The target is a predicted dithiol-disulfide isomerase of the DsbA family. Its binding site combines an exposed β-strand, a neighbouring helix and a cluster of loops.

Target sequence: MVKIDYISDVLCVWAWAAEARNEELMSNFDGQVELIPKFINLFGSTEARIGQGWKEKGGFDGFAKHTIEVVDKFPELALNPRVWSEVRPTSSMTAHLYLKAAQLSGADNRQILQLASSLRHAFFVEAKDISCSKEISAVFVAQGIDISALFPFLEDGSAYASLWEDQLLREAQQIKGSPSYLLDGGRQTLFGNVGYRVIEANINELLNPGSKEGASWC

The starting design, an 87-residue minibinder: SEDEEEFKEEVEEELEELKKLFGDELKGRPSKGDKLGPNEVEVDGFVARRDSPDDDFIDIAPVGTFDELEDDFEEGPDDQIFRFKRR

The two are predicted to dock like this:
């Protein structure tokens, strides 16, 4: 069983684009590969990252145009033009907390990946503000999640601690951003718009180790 | 400098290992002719980057990929970046 930490922020357009590739990987390696979702707060404050961080490129309006340009590379994706131009979630952290609470309540990794995908769909396609707990709850309920089962973990601090541990992993492994695939116990990381066959070759090498592994991979 | 030459040799070795592993799936891009700092090197259509001579990690990506990144914590680039732990 090859375990891969899949590190992303739910508001990341490149992580949204990667979902089809991740589904193909999990299908082709059924029972041999496990994607373990981890959530990093790249968009922990969208005012800081977009409003101020993109100030010289047009702020939120510039970022909205950038998002259109990214999505145009993926003909299978359909972006709502209101994203970032009108609908501006303040933080990805609430959505991440709900995802960690779902993990703690017993949802498996495939369910968590599906919940994250459904949250991205609600934002990128339906222009819903997924920083709002009501919108997040609606997405989770539609996916069959018992919200009342999550509430203890949101209230007792454990979802917060679990999300913080994802940030500690990011820091310890010096993860540069979203999305990232952390392989082989962190000896290799793939970041960005990673090709399916590149990930596949890595998985095949880990499943059938040979003399091809270099010292830098180990 | 001597450190920069050793860095380039390290990158050449790692890039060769990546080519063995990925074959035709690993595609570089044409050189842009940009001047590189002491923590960057270009080899065979790829740029390698480290934060400092003491960085535990080296990133390798096709030419132009790092130009899409503006700070240390980003939404990912249009292409892939390979990170490996040094030594």
């Amino acid at each position: 069983m090859v375990k891969i930490d899949y590190i992303s922020d739910v508001l990341c357009v490149w992580a949204w684009a990667a979902e089809a590739r991740n589904e193909e990987l999990m299908s082709n390696f059924d029972g041999q590969v496990e994607l373990i979702p981890k959530f990093i707060n790249l968009f922990g404050s969208t005012e800081a990252r977009i409003g101020q961080g993109w100030k010289e490129k047009g702020g939120f309006d510039g970022f909205a145009k950038h998002t259109i340009e990214v999505v145009d590379k993926f003909p299978e994706l359909a972006l709502n033009p209101r994203v970032w131009s009108e609908v501006r979630p303040t933080s990805s952290m609430t959505a991440h907390l709900y995802l960690k609470a779902a993990q703690l309540s017993g949802a498996d990794n495939r369910q968590i990946l599906q919940l994250a995908s459904s949250l991205r769909h609600a934002f990128f396609v339906e222009a819903k503000d997924i920083s709002c707990s009501k919108e997040i709850s609606a997405v989770f309920v539609a996916q069959g999640i018992d919200i009342s089962a999550l509430f203890p973990f949101l209230e007792d601090g454990s979802a917060y601690a679990s999300l913080w541990e994802d940030q500690l992993l990011r820091e310890a492994q010096q993860i540069k951003g979203s999305p990232s695939y952390l392989l082989d116990g962190g000896r290799q990381t793939l970041f960005g718009n990673v090709g399916y066959r590149v990930i596949e070759a890595n998985i095949n090498e880990l499943l059938n180790p040979g003399s091809k592994e270099g010292a830098s991979w180990c | 400098s001597e450190d920069e030459e050793e860095f380039k040799e390290e990158v050449e070795e790692e890039l060769e290992e990546l080519k063995k592993l990925f074959g035709d799936e690993l595609k570089g891009r044409p050189s842009k002719g940009d001047k590189l700092g002491p923590n960057e090197v270009e080899v065979d259509g790829f740029v390698a980057r480290r934060d400092s001579p003491d960085d535990d990690f080296i990133d390798i990506a096709p030419v132009g990929t790092f130009d899409e990144l503006e700070d240390d914590f980003e939404e990912g680039p249009d292409d892939q970046i390979f990170r490996f732990k040094r030594r």

The binder's fourth strand pairs with the target strand around T189 and F191. Its first helix rests against the target helix bearing R197 to E205, and its loop from F73 to D79 runs past the target's W14, S178 and N193. All structures and binding effects described here are computed, and none has been measured.

The first design makes the change R83Q in the binder's fourth strand. R83 pairs with the target's T189 backbone and hydrogen bonds to the Q174 backbone, but also lies against the positively charged K176. The variant is predicted to bind more tightly and becomes the running best. Q83 keeps the strand pairing and hydrogen bonds to K176 and the Q173 backbone. Nearby, the binder's D59 gains a salt bridge to K176, D55 bonds to Q174, and F57 reaches Q173. Removing a like charge probably lets the target lysine settle among better partners.

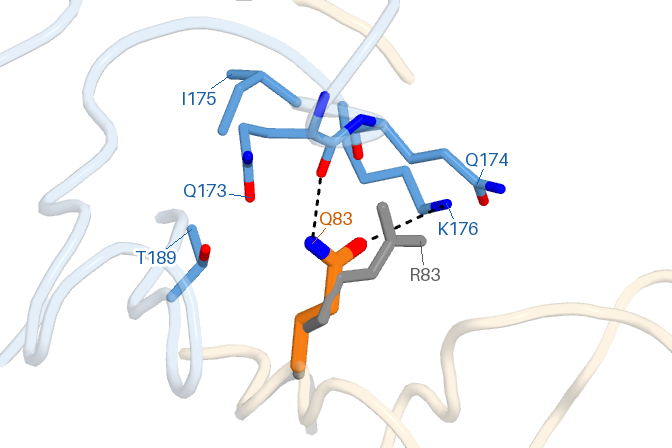
R83Q beside target residues Q173, Q174, K176 and T189, with the old side chain gray, the new one orange and the target's residues blue. The close-ups each come from a single predicted structure, whose polar contacts are dashed; a bond that most other predictions lack is treated as absent in the text.

F57M alters the binder's third strand, where the phenylalanine rests on the target's Q173 and Q174. Predicted affinity decreases, so F57 stays. Methionine touches only Q174, and the binder's Q83 trades its bonds with Q173 and K176 for the Q174 backbone. The broad, rigid ring may help hold this polar network in place.

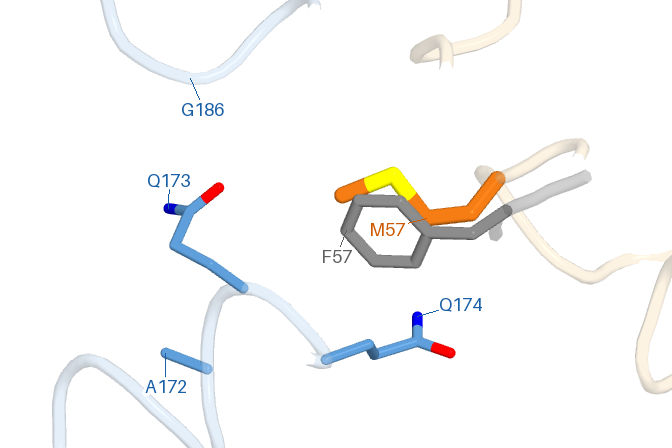
F57M with target residues A172, Q173, Q174 and G186.

I81Q changes a fourth-strand residue that meets the target's F191 through both backbone hydrogen bonding and side-chain contact. This design is predicted to bind much more weakly and is set aside. No reliable bound arrangement emerges, so its contacts are unknown. Isoleucine favors β-strands and gives F191 a nonpolar partner, and glutamine plausibly serves less well in both roles.

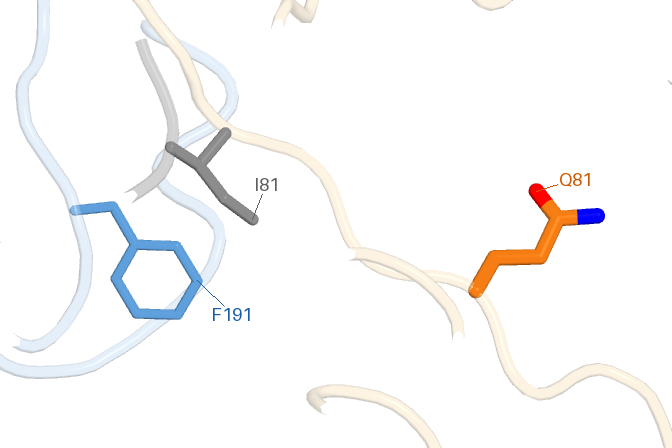
I81Q laid onto the earlier design's pose, next to the target's F191.

Farther along that strand, K85L replaces a lysine that pairs with the backbone of the target's R187 and lies against that residue. Predicted affinity decreases, and K85 is retained. Leucine makes the same contacts, so they do not explain the loss.

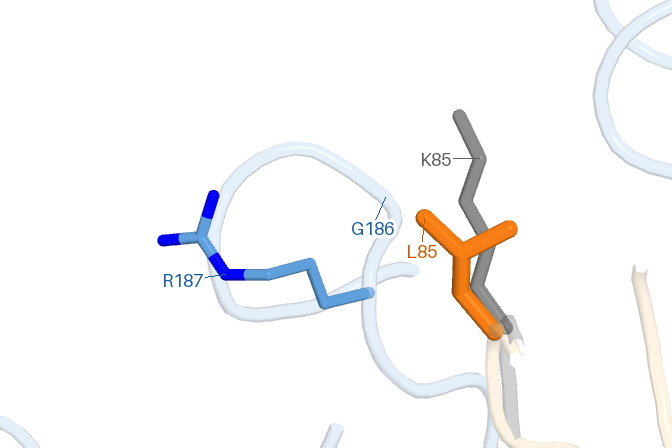
K85L near the target's G186 and R187.

In the binder's loop, G76M adds a side chain to a glycine whose backbone hydrogen bonds to the target's W14 and S178. Predicted affinity is about the same, and the running best keeps glycine. Methionine lies against W14, F191 and G192, but the glycine's bonds disappear and the binder's D78 loses contact with the target's W14 and K73. The added nonpolar contact seems only to offset what it displaces.

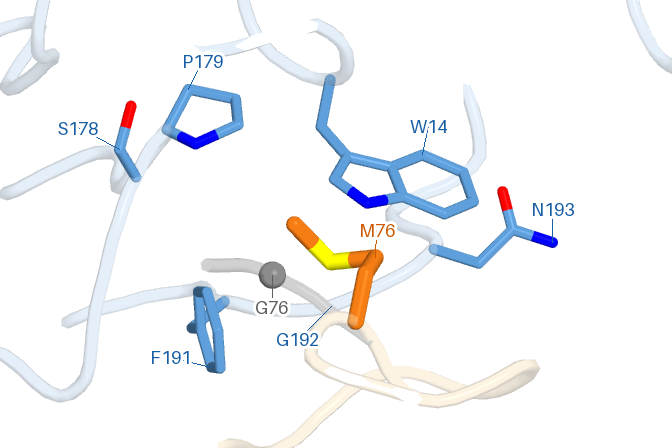
G76M among target residues W14, S178, F191 and G192.

E74L removes a loop charge that forms salt bridges with the target's R49 and R170; the glutamate also touches L42 and bonds to the S178 backbone. The design is predicted to bind about as tightly, and the change is not kept. Leucine preserves the backbone bond and leans on R49. The salt bridges may add little net stability, since charged groups must shed water to pair.

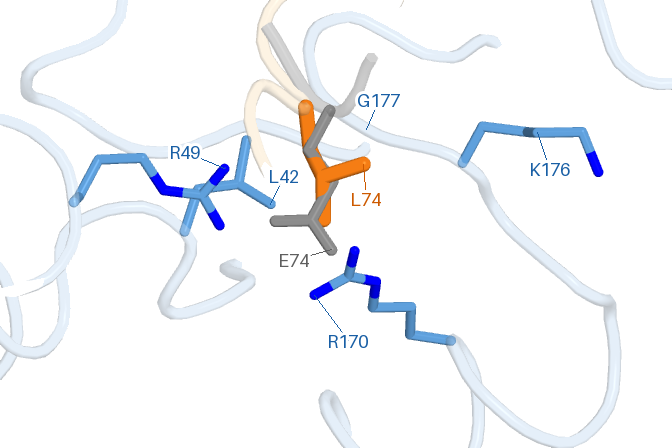
E74L with the target's L42, R49 and R170.

D59Y replaces the third-strand aspartate that forms a salt bridge with the target's K176. Predicted affinity barely moves, so D59 remains. Tyrosine lies along K176 and hydrogen bonds to Q174, while the binder's Q83 loses its bond to K176. This looks like an even exchange of interactions.

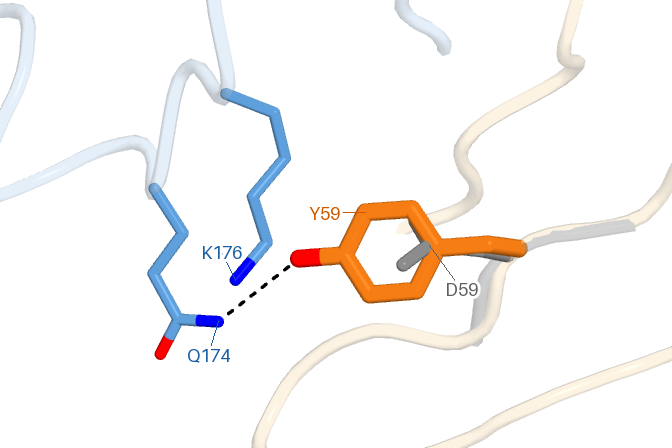
D59Y beside the target's Q174 and K176.

Q80L changes the start of the binder's fourth strand, where glutamine touches the target's V194 and V198 and hydrogen bonds to the G195 backbone. Predicted binding is essentially unchanged, and the change is not adopted. Leucine contacts L190, F191 and V194 but gives up V198 and the hydrogen bond, and the binder's F82 also leaves V198. A nonpolar side chain suits these neighbours, but leucine apparently gains no more than it loses.

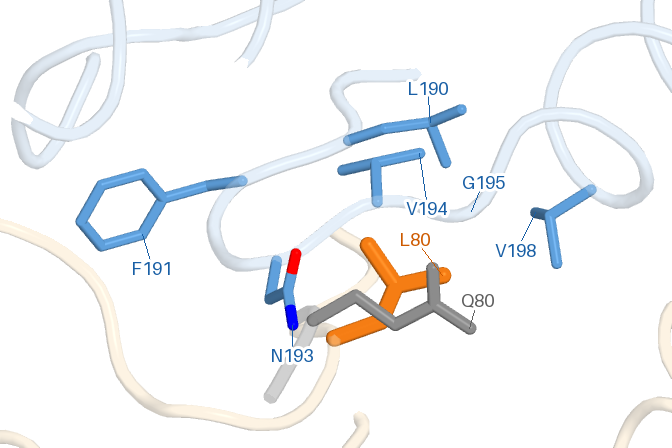
Q80L with target residues L190, F191, V194, G195 and V198.

D79V alters a loop aspartate that only grazes the target's F191, G192 and N193. Predicted affinity holds level, and D79 stays. The valine backbone bonds to N193 while the neighbouring D78 loses its backbone bond to that residue, suggesting that the side chain here matters little.

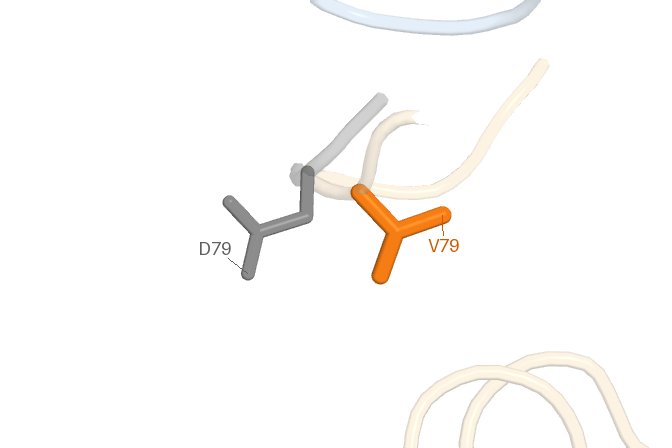
D79V, with no target residue close enough to be drawn.

E75M replaces a loop glutamate that, in the running best, touches the target's W14 and F63 and hydrogen bonds to H66. The variant is predicted to bind about equally well and is not carried forward. Methionine just brushes W14, and the binder's G76 and D78 lose contacts, while its D72 gains a backbone bond to the target's R49. The contacts do not make clear why these losses cost so little.

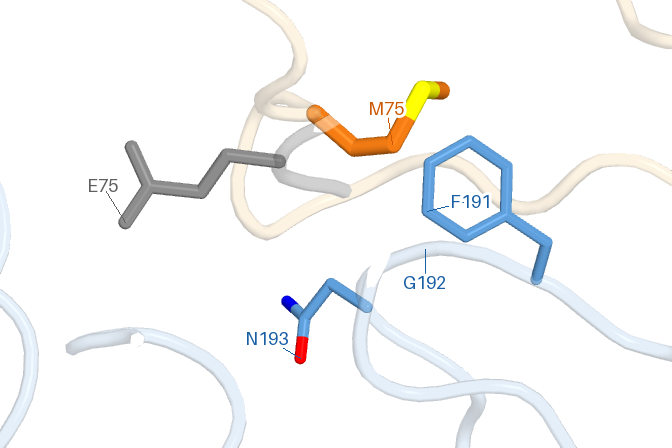
E75M, with the old binder laid onto the new pose, near the target's F191, G192 and N193.

In another binder loop, D55T changes an aspartate that hydrogen bonds to the target's Q174. There is no appreciable shift in predicted affinity, and D55 is kept. Threonine hardly reaches Q174, so that bond is probably a minor contributor.

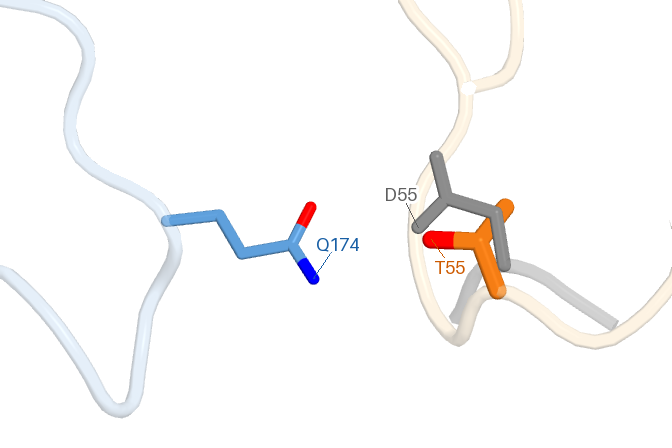
D55T next to the target's Q174.

F73I replaces a loop phenylalanine that has no consistent target partner in the running best. Predicted affinity stays about where it was, and F73 remains. Isoleucine finds no lasting partner either, and the binder's G76 loses its bond to W14. The interface appears to depend little on this ring.

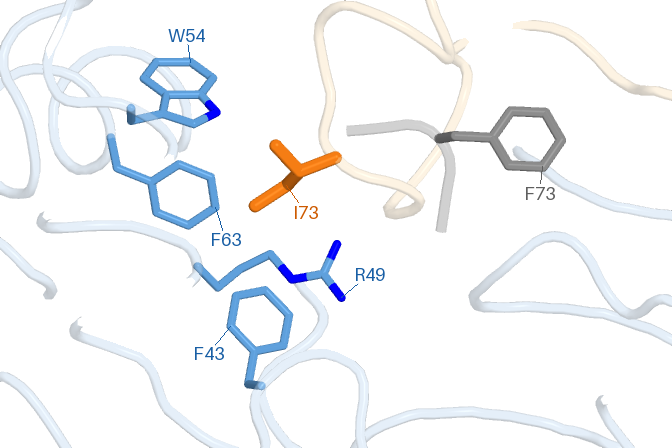
F73I, with the old binder laid onto the new pose, among the target's F43, R49, W54 and F63.

F22Y adds a hydroxyl to a ring on the binder's first helix that sits against the target's V198 and A201. Predicted affinity increases, and Y22 joins Q83 in the running best. Tyrosine keeps those contacts and hydrogen bonds to the target's Q188 and N202, although the binder's D78 loses its backbone bond to N193. The likely advantage is that the ring still covers the nonpolar patch while the hydroxyl reaches its polar rim.

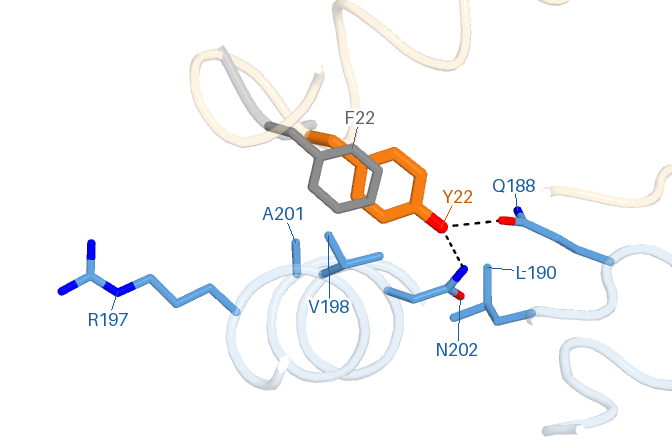
F22Y with target residues Q188, V198, A201 and N202.

Just past that helix, E25R reverses the charge of a binder glutamate lying against the target's R197. The design is predicted to bind far more weakly, so E25 stays. The variant cannot be placed on the target with confidence. Repulsion between the new arginine and R197 is a reasonable explanation, though there is no dependable structure to support it.

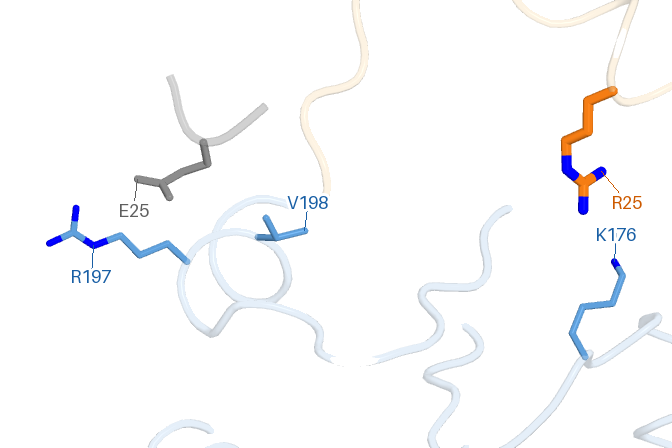
E25R laid onto the earlier design's pose, with the target's K176, R197 and V198.

D78N neutralizes a loop aspartate that touches the target's W14, forms a salt bridge with K73 and hydrogen bonds to N193. Predicted affinity decreases, and D78 is retained. Asparagine still touches W14 and K73 and bonds to N193, but the salt bridge is gone. Because the side chains are so similar in shape, the missing charge is the likely cause.

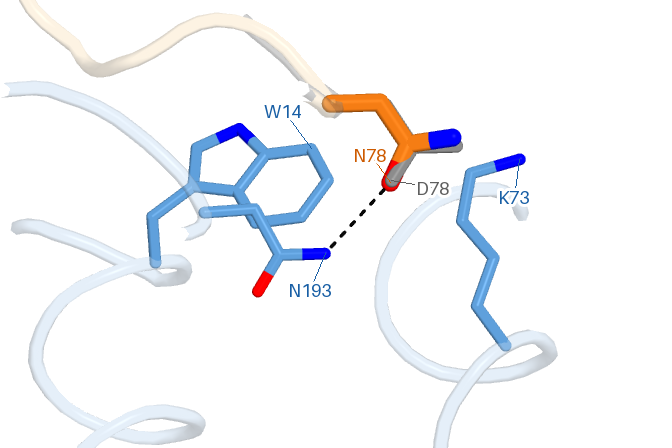
D78N beside the target's W14, K73 and N193.

Q80F returns to the binder glutamine that contacts the target's V194, V198 and G195 backbone. This design is predicted to bind more tightly and becomes the running best. Phenylalanine gives up the G195 bond but spans L190, V194 and V198. Elsewhere in the binder, D78 regains its backbone bond to N193, F82 exchanges V198 for Q188, and Y22 loses its bond to Q188. Unlike leucine, the ring reaches L190 while keeping V198, so it may fill the patch more completely, though leucine was tried before Y22 was present.

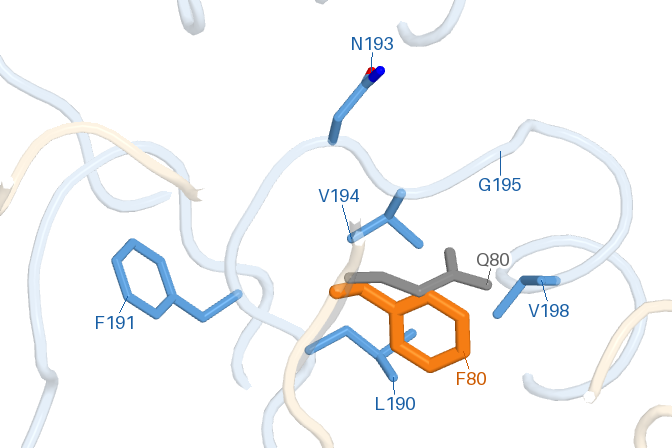
Q80F among target residues L190, V194, G195 and V198.

The best design overall carries R83Q, F22Y and Q80F. It is predicted to bind much more tightly than the starting design, and its interface is modelled with confidence.

Its sequence: SEDEEEFKEEVEEELEELKKLYGDELKGRPSKGDKLGPNEVEVDGFVARRDSPDDDFIDIAPVGTFDELEDDFEEGPDDFIFQFKRR

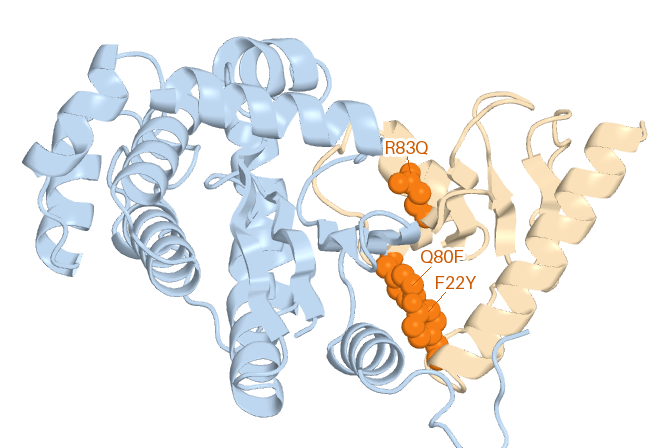
The whole final complex, with the target pale blue, the binder pale orange and the side chains that differ from the start as orange spheres.

The predictions favor a binder that pairs a strand with the target's R187 to F191 and covers the adjoining nonpolar surface. On the binder, that means isoleucine at 81 against F191, an aromatic ring at 80 across L190, V194 and V198, and tyrosine at 22 to cover V198 and A201 while bonding to N202. Near the target's Q173 to K176, they favor neutral, polar glutamine at binder position 83, supported by phenylalanine at 57. Acidic side chains are preferred at 78, facing the target's K73, and at 25, facing R197. Lysine does better than leucine at 85, for no evident reason.

Binder positions 55, 59, 73 to 76 and 79 each tolerate the one substitution tried without predicted gain, so a modelled salt bridge or hydrogen bond is not always an important one. The changes to avoid most are a polar residue like glutamine at 81 and a positive charge at 25, which bring the largest predicted losses. The predictions also argue against placing arginine beside the target's K176, replacing the ring at 57 with a flexible chain, or removing the charge at 78.